Designing a minibinder against the CS domain of NudC domain-containing protein 2

The target is the CS domain of mouse NudC domain-containing protein 2.

Target sequence: CGTPWGQWYQTLEEVFIEVQVPPGTRAQDIQCGLQSRHVALAVGGREILKGKLFDSTIADEGTWTLEDRKMVRIVLTKTKRDAANCWTSLL

Starting binder: QRLLRRAAHMPHIEMRRERRVRGGRPYYLYSFTMRLNSGRVLREARLEIPVGARSEREVRIDARRQLMAELRAAQ

Computed backbone of the complex, before any changes:
Amino acid sequence: CGTPWGQWYQTLEEVFIEVQVPPGTRAQDIQCGLQSRHVALAVGGREILKGKLFDSTIADEGTWTLEDRKMVRIVLTKTKRDAANCWTSLL
Amino acid sequence: QRLLRRAAHMPHIEMRRERRVRGGRPYYLYSFTMRLNSGRVLREARLEIPVGARSEREVRIDARRQLMAELRAAQ
């Protein structure tokens, strides 16, 4: 699914959030908070994404990666992994 | 405040991809570094993937999973 800041998508078990960041962004410029049902991302003090997730995730399995200094990828692990539990929205 | 403080203790991954040529054949060199926000390096990995052999997204996701698994096993 496309968004103004990038895209998100999912598999049966995981949710992926991909955010475009300004060229030259360093990892120290990124603040990313991941909890079971909440996500927050700010770059250089500017809030990009913040909200309550569609459904819960396993907090200790959430990660973020700064890729090629131009994209942040957040990966979250769903708590409900049945085929019937497809997320219809990110937030 | 709590959400952002939890993120400060979580390791993150920095990845670079460079296109290179060896013997006339193009490949991507992927370099992964897992760090704490303090700058301390926890893990590193490098992979060479021929252009066209695997999707960029697949490589990045698999490398993340491998690095996270190695970190958990070391604890």
């Amino acid at each position: 699914c496309g968004t103004p800041w990038g895209q998100w998508y999912q598999t049966l078990e995981e949710v992926f959030i991909e955010v475009q960041v300004p060229p030259g962004t360093r990892a120290q410029d990124i603040q990313c908070g991941l909890q079971s049902r909440h996500v927050a991302l700010a770059v250089g003090g500017r809030e990009i994404l913040k909200g309550k997730l569609f459904d819960s995730t396993i907090a200790d399995e959430g990660t973020w990666t700064l890729e090629d200094r131009k994209m942040v990828r957040i990966v979250l692990t769903k708590t409900k992994r049945d085929a019937a539990n497809c997320w219809t929205s990110l937030l | 405040q709590r959400l952002l403080r939890r993120a400060a203790h979580m390791p993150h991954i920095e990845m670079r991809r460079e296109r290179r040529v060896r013997g006339g054949r193009p490949y991507y060199l992927y370099s992964f570094t897992m760090r704490l926000n303090s700058g301390r390096v926890l893990r590193e990995a490098r992979l060479e993937i021929p252009v066209g052999a695997r999707s960029e997204r697949e490589v990045r996701i698999d490398a993340r999973r491998q690095l996270m698994a190695e970190l958990r096993a070391a604890q």

Every structure and binding effect described here is computed, and none is measured.

1. Problem: Binder H12, on the first strand, rests against target A27 and W64. In the binder's loops, M10 grazes target L34 and G62, and R2 has no lasting contact. What follows from changing R to H at position 2, M to A at 10 and H to I at 12? Solution: Predicted affinity rises sharply, and this variant becomes the reference. H2 stays free, I12 keeps only target A27, and the binder shifts so that its A7 and A10 meet target W64. Binder P11 replaces M15 in backbone pairing with target L66. The smaller side chains may let the loop settle closer.

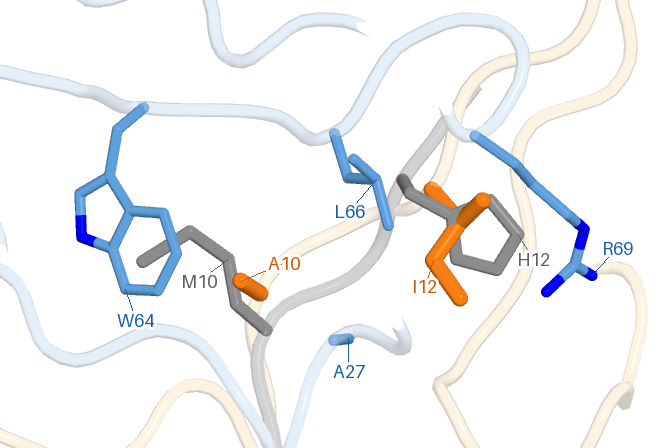
The changes at positions 10 and 12, overlaid on the new pose, with old side chains gray, new ones orange, and target A27, W64, L66 and R69 blue. In every panel, a dashed line is a polar contact in that particular model; the text goes by what most predictions agree on, which may be fewer bonds.

2. Problem: Binder R6 hydrogen-bonds to the backbone of target Q28, binder E14 pairs with target R69, and the backbone of binder M15 bonds to target D68. What about R to Q at position 6, E to K at 14 and M to Y at 15? Solution: Computed binding goes down steeply. No reliable pose emerges, though repulsion between binder K14 and target R69 could contribute.

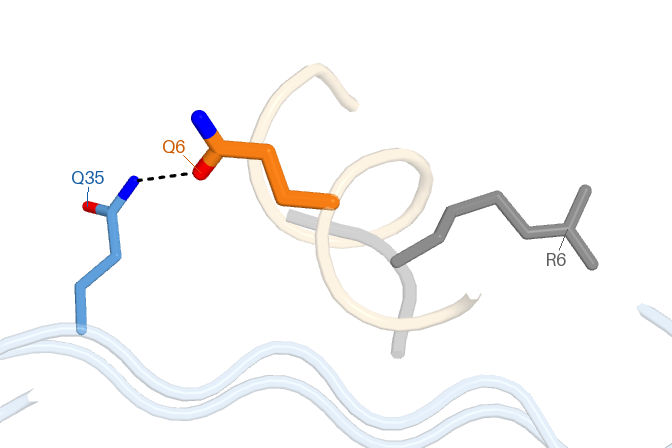
R to Q at position 6, overlaid on the new pose with target Q35.

3. Problem: Binder I13 lies against target T65 and pairs backbones with L66 and D68. Binder N37 touches target A27 and Q28, while binder S31, on the second strand, is free. How do I to L at position 13, S to Q at 31 and N to R at 37 fare? Solution: Predicted binding is much weaker, and the binder's placement is uncertain. Isoleucine's branched side chain favors strands, so leucine may support the pairing less well.

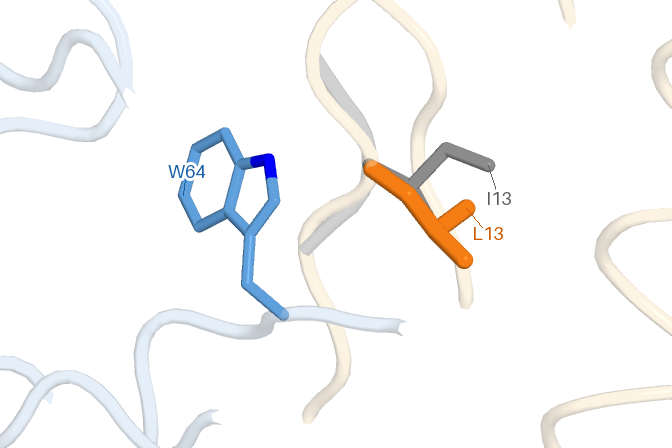
I to L at position 13, overlaid on the new pose with target W64.

4. Problem: Binder A7 nestles against target I30 and W64, binder I12 meets target A27, and R60 on the binder's helix forms a salt bridge with target D68. What do A to V at position 7, I to Q at 12 and R to N at 60 do? Solution: Together they are expected to reduce affinity greatly. Without a dependable pose, crowding by valine is only one possible cause.

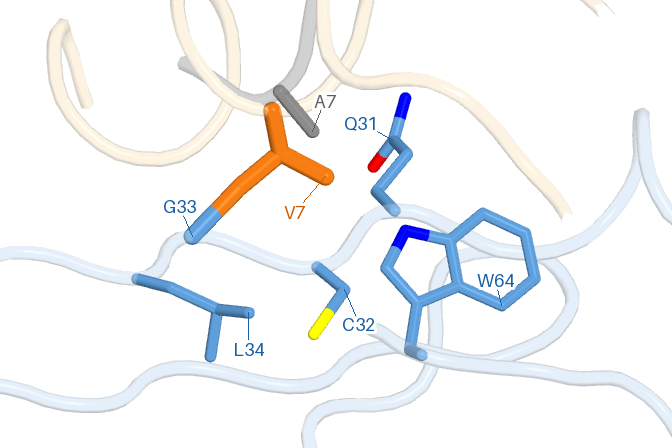
A to V at position 7, overlaid on the new pose with target Q31, C32, G33, L34 and W64.

5. Problem: Binder R64 reaches from the helix to target T63, T65, E67, R73 and V75, and binder M68 covers both threonines. What if we change A to F at position 7, beside target I30 and W64, with R to Y at 64 and M to Q at 68? Solution: The modelled interface deteriorates badly, leaving no trustworthy pose. Tyrosine cannot reproduce arginine's salt bridge, and phenylalanine may overfill the space by the loop.

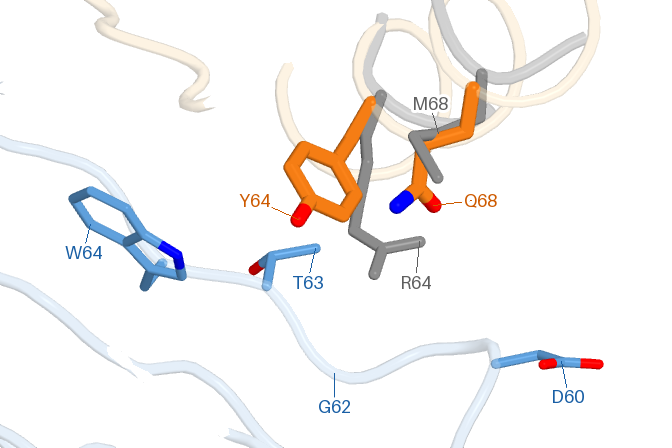
The changes at positions 64 and 68, overlaid on the new pose with target D60, G62, T63 and W64.

6. Problem: Binder A10, P11 and I12 touch target W64, T65 and A27 respectively, and the proline pairs backbones with target L66. What comes of A to M at position 10, P to L at 11 and I to H at 12? Solution: Predicted affinity falls a long way, and the new contacts are uncertain. Two changes merely restore starting residues, suggesting that proline's rigidity may matter.

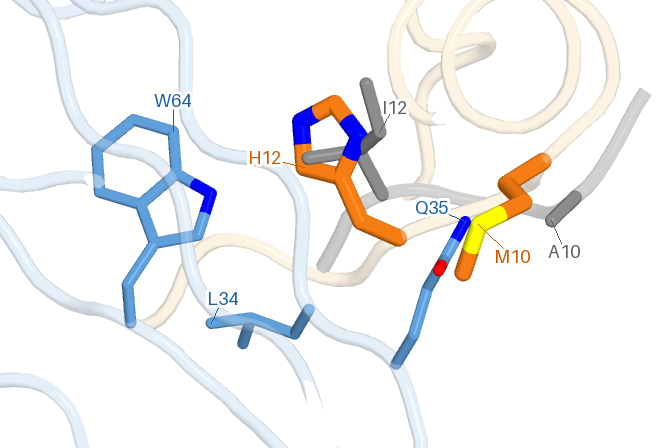
The changes at positions 10 and 12, overlaid on the new pose with target L34, Q35 and W64.

7. Problem: Binder H2 is free, while binder I12 and R60 engage target A27 and D68 respectively. What about H to R at position 2, I to H at 12 and R to S at 60? Solution: Predicted binding is stronger, making this the reference. R2 stays free, H12 touches target A27 and W64, and the original strand pairing returns. Binder S60 hydrogen-bonds to target E67. In the starting pose, binder R60 sits near target R73, so serine plausibly avoids that repulsion.

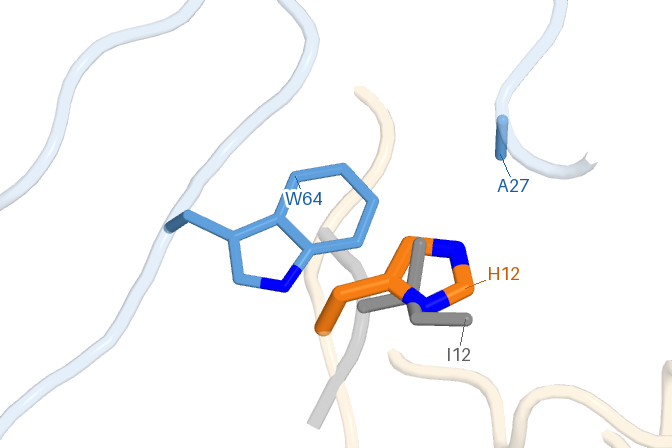
I to H at position 12, overlaid on the new pose with target A27 and W64.

8. Problem: Binder L3 has no regular partner, H12 leans on target A27 and W64, and binder S60 bonds to target E67. How do L to R at position 3, H to A at 12 and S to V at 60 fare? Solution: Computed binding goes down sharply, with no convincing pose. Alanine offers less packing surface and valine cannot make serine's hydrogen bond, so either could contribute.

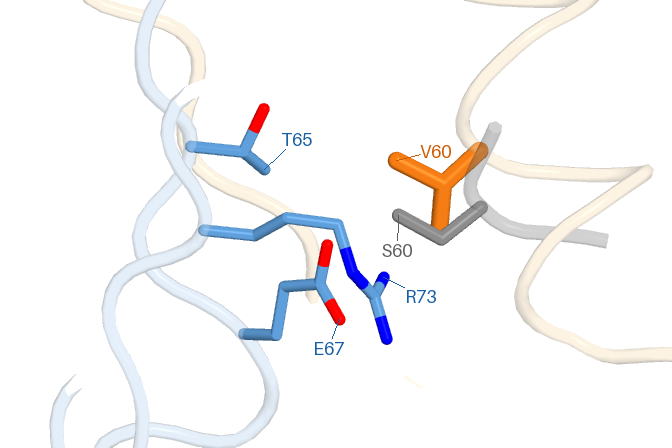
S to V at position 60, with target T65, E67 and R73.

9. Problem: On the binder's helix, R57 touches target Y9 and R73 and pairs with E18, while binder R65 pairs with target E14. What if we change H to Y at position 12, beside target A27 and W64, with R to D at 57 and R to K at 65? Solution: Predicted affinity falls. Binder Y12 and K65 keep the old partners. D57 gains a salt bridge to target R73 but lies near the acidic target E18 and E67, the likeliest cost.

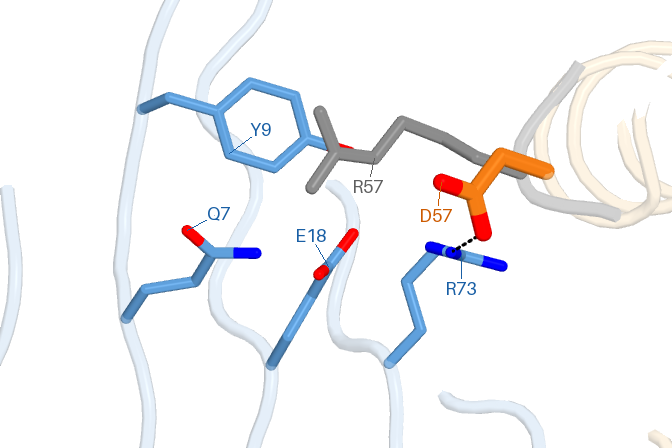
R to D at position 57, with target Q7, Y9, E18 and R73.

10. Problem: Binder R64 now pairs with target E14, bonds to T63 and touches V75. Binder M68 rests on target T63, and binder H12 on target A27 and W64. What follows from H to A at position 12, R to I at 64 and M to R at 68? Solution: The modelled interface deteriorates greatly. A12 keeps only target W64, I64 packs against target T65 and V75, and binder S60 loses its hydrogen bond. New salt bridges from R68 to target E14 and E61 apparently cannot compensate.

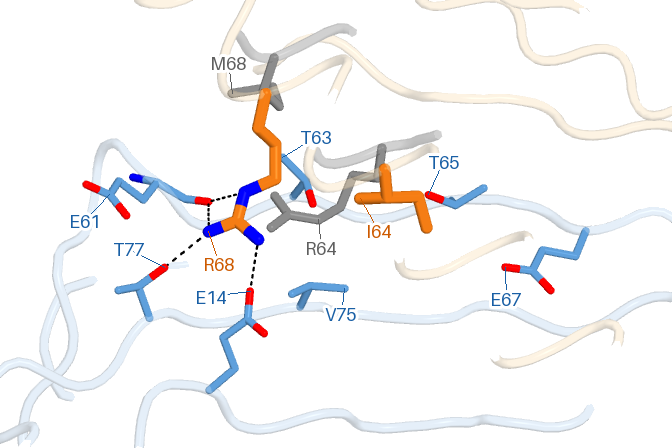
The changes at positions 64 and 68, with target E14, E61, T63, T65 and V75.

11. Problem: Binder E56 sits near the like-charged target E67 and D68, binder I61 meets target F16 and R73, and binder loop residue S38 is free. What do S to N at position 38, E to T at 56 and I to L at 61 do? Solution: Computed binding is essentially unchanged, so the reference stays. N38 is free, T56 brushes target E67, and L61 keeps isoleucine's partners. Reduced repulsion may be offset by the lost salt bridge between binder R65 and target E14.

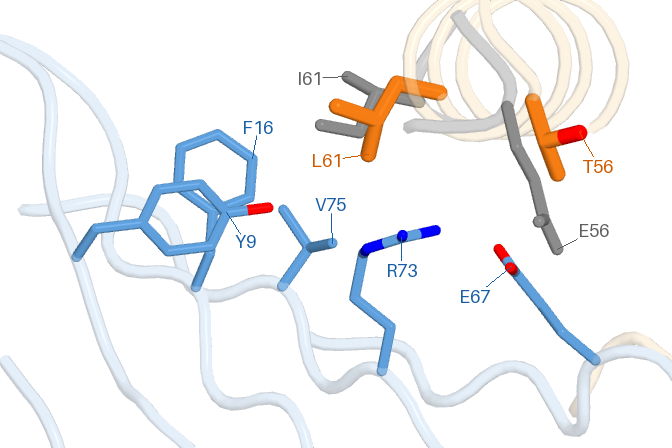
The changes at positions 56 and 61, with target Y9, F16, E67, R73 and V75.

12. Problem: Binder A10 and S31 lack lasting contacts, and E56 still faces target E67 and D68. What about A to M at position 10, S to T at 31 and E to Q at 56? Solution: Predicted affinity rises slightly, and this variant becomes the reference. M10 touches target D60, T31 is free, and Q56 hydrogen-bonds to target E67. Trading repulsion for a hydrogen bond probably helps, though methionine may share the credit.

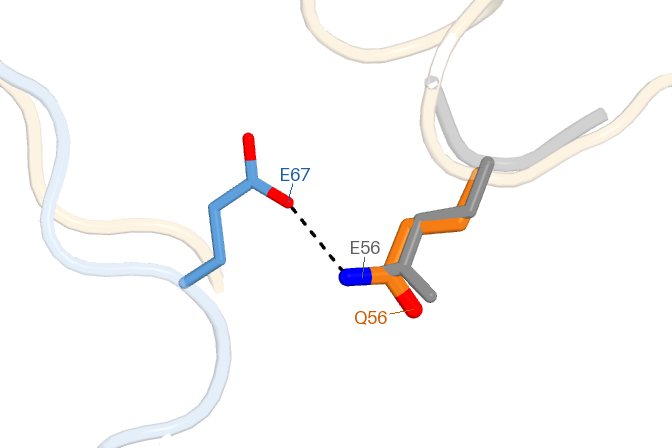
E to Q at position 56, with target E67.

13. Problem: Binder A7 now grazes target C32 and G33, binder Q56 bonds to target E67, and binder R57 engages target Y9, E18 and R73. What comes of A to M at position 7, Q to R at 56 and R to F at 57? Solution: Predicted binding is weaker. In a shifted pose, M7 is free, R56 pairs with target E67 and D68, and F57 lies against target Y9, F16 and R73. Losing the polar bonds to target Y9 and E18 may outweigh these gains.

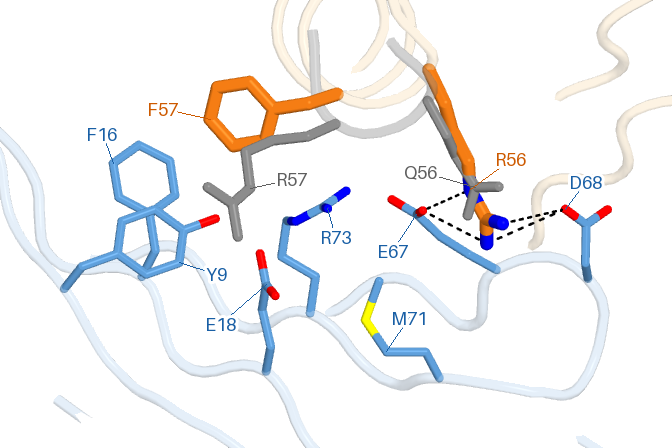
The changes at positions 56 and 57, with target Y9, F16, E18, E67, D68 and R73.

14. Problem: Binder Q1 is free, M10 touches target D60, and binder R64 engages target E14, E61, T63 and V75. How do Q to E at position 1, M to F at 10 and R to L at 64 fare? Solution: They are expected to reduce affinity substantially. E1 reaches target K50 and F10 meets target L34 and W64, but L64 keeps only target V75. Binder R17 also loses its backbone bond to target D68. Extra loop packing seems a poor substitute for these polar bonds.

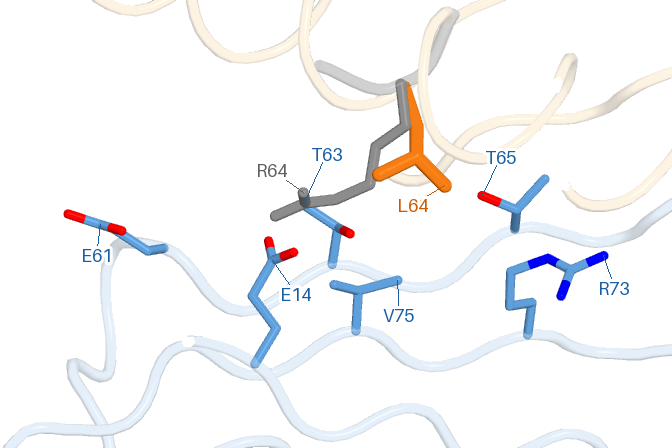
R to L at position 64, with target E14, E61, T63 and V75.

15. Problem: Binder R57 and R65 form salt bridges with target E18 and E14 respectively, and binder S60 bonds to target E67. What follows from R to M at position 57, S to H at 60 and R to Y at 65? Solution: Computed binding goes down heavily. The pose shifts, and H60 bonds to target T65, E67 and R73, but M57 keeps only target Y9 and Y65 finds no stable partner. The two lost salt bridges are a likely cause.

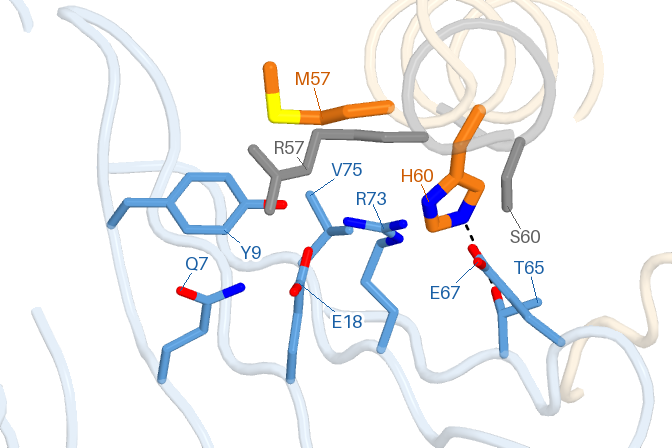
The changes at positions 57 and 60, with target Y9, E18, T65, E67 and R73.

The best design is variant 12, with much stronger predicted binding than the start. Its net changes are S to T at position 31, E to Q at 56 and R to S at 60.

Final binder: QRLLRRAAHMPHIEMRRERRVRGGRPYYLYTFTMRLNSGRVLREARLEIPVGARSQREVSIDARRQLMAELRAAQ

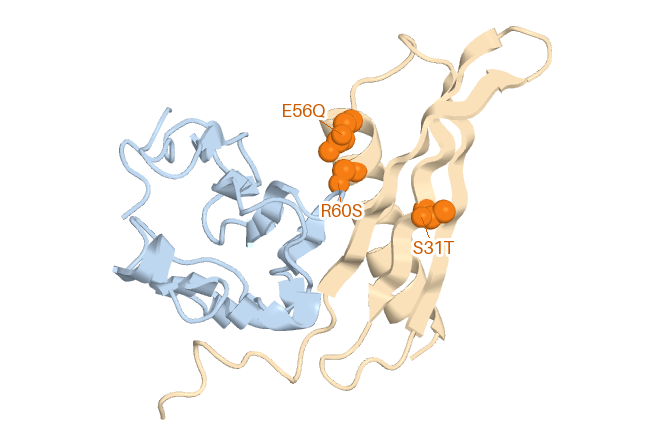
The final complex, with the target pale blue, the binder pale orange and side chains that differ from the start as orange spheres.

What does this target want? The predictions favor a binder strand whose I13 and M15 pair backbones with target W64, L66 and D68, with binder H12 against target A27 and W64. On the binder's helix, they favor neutral hydrogen-bonding side chains at 56 and 60, facing target E67, and hydrophobic ones at 61 and 68, over target F16 and T63. They also favor arginine at binder positions 57 and 64, reaching target E18 and E14 respectively, and a positive side chain at 65, also for target E14.

Because the changes come in groups, these individual preferences are inferences. Still, every variant that replaces binder R57 or R64, or puts alanine at position 12, has weaker predicted binding. The predictions argue against placing acidic side chains near target E18, E67 and D68, and against trading those arginines' polar bonds for hydrophobic packing.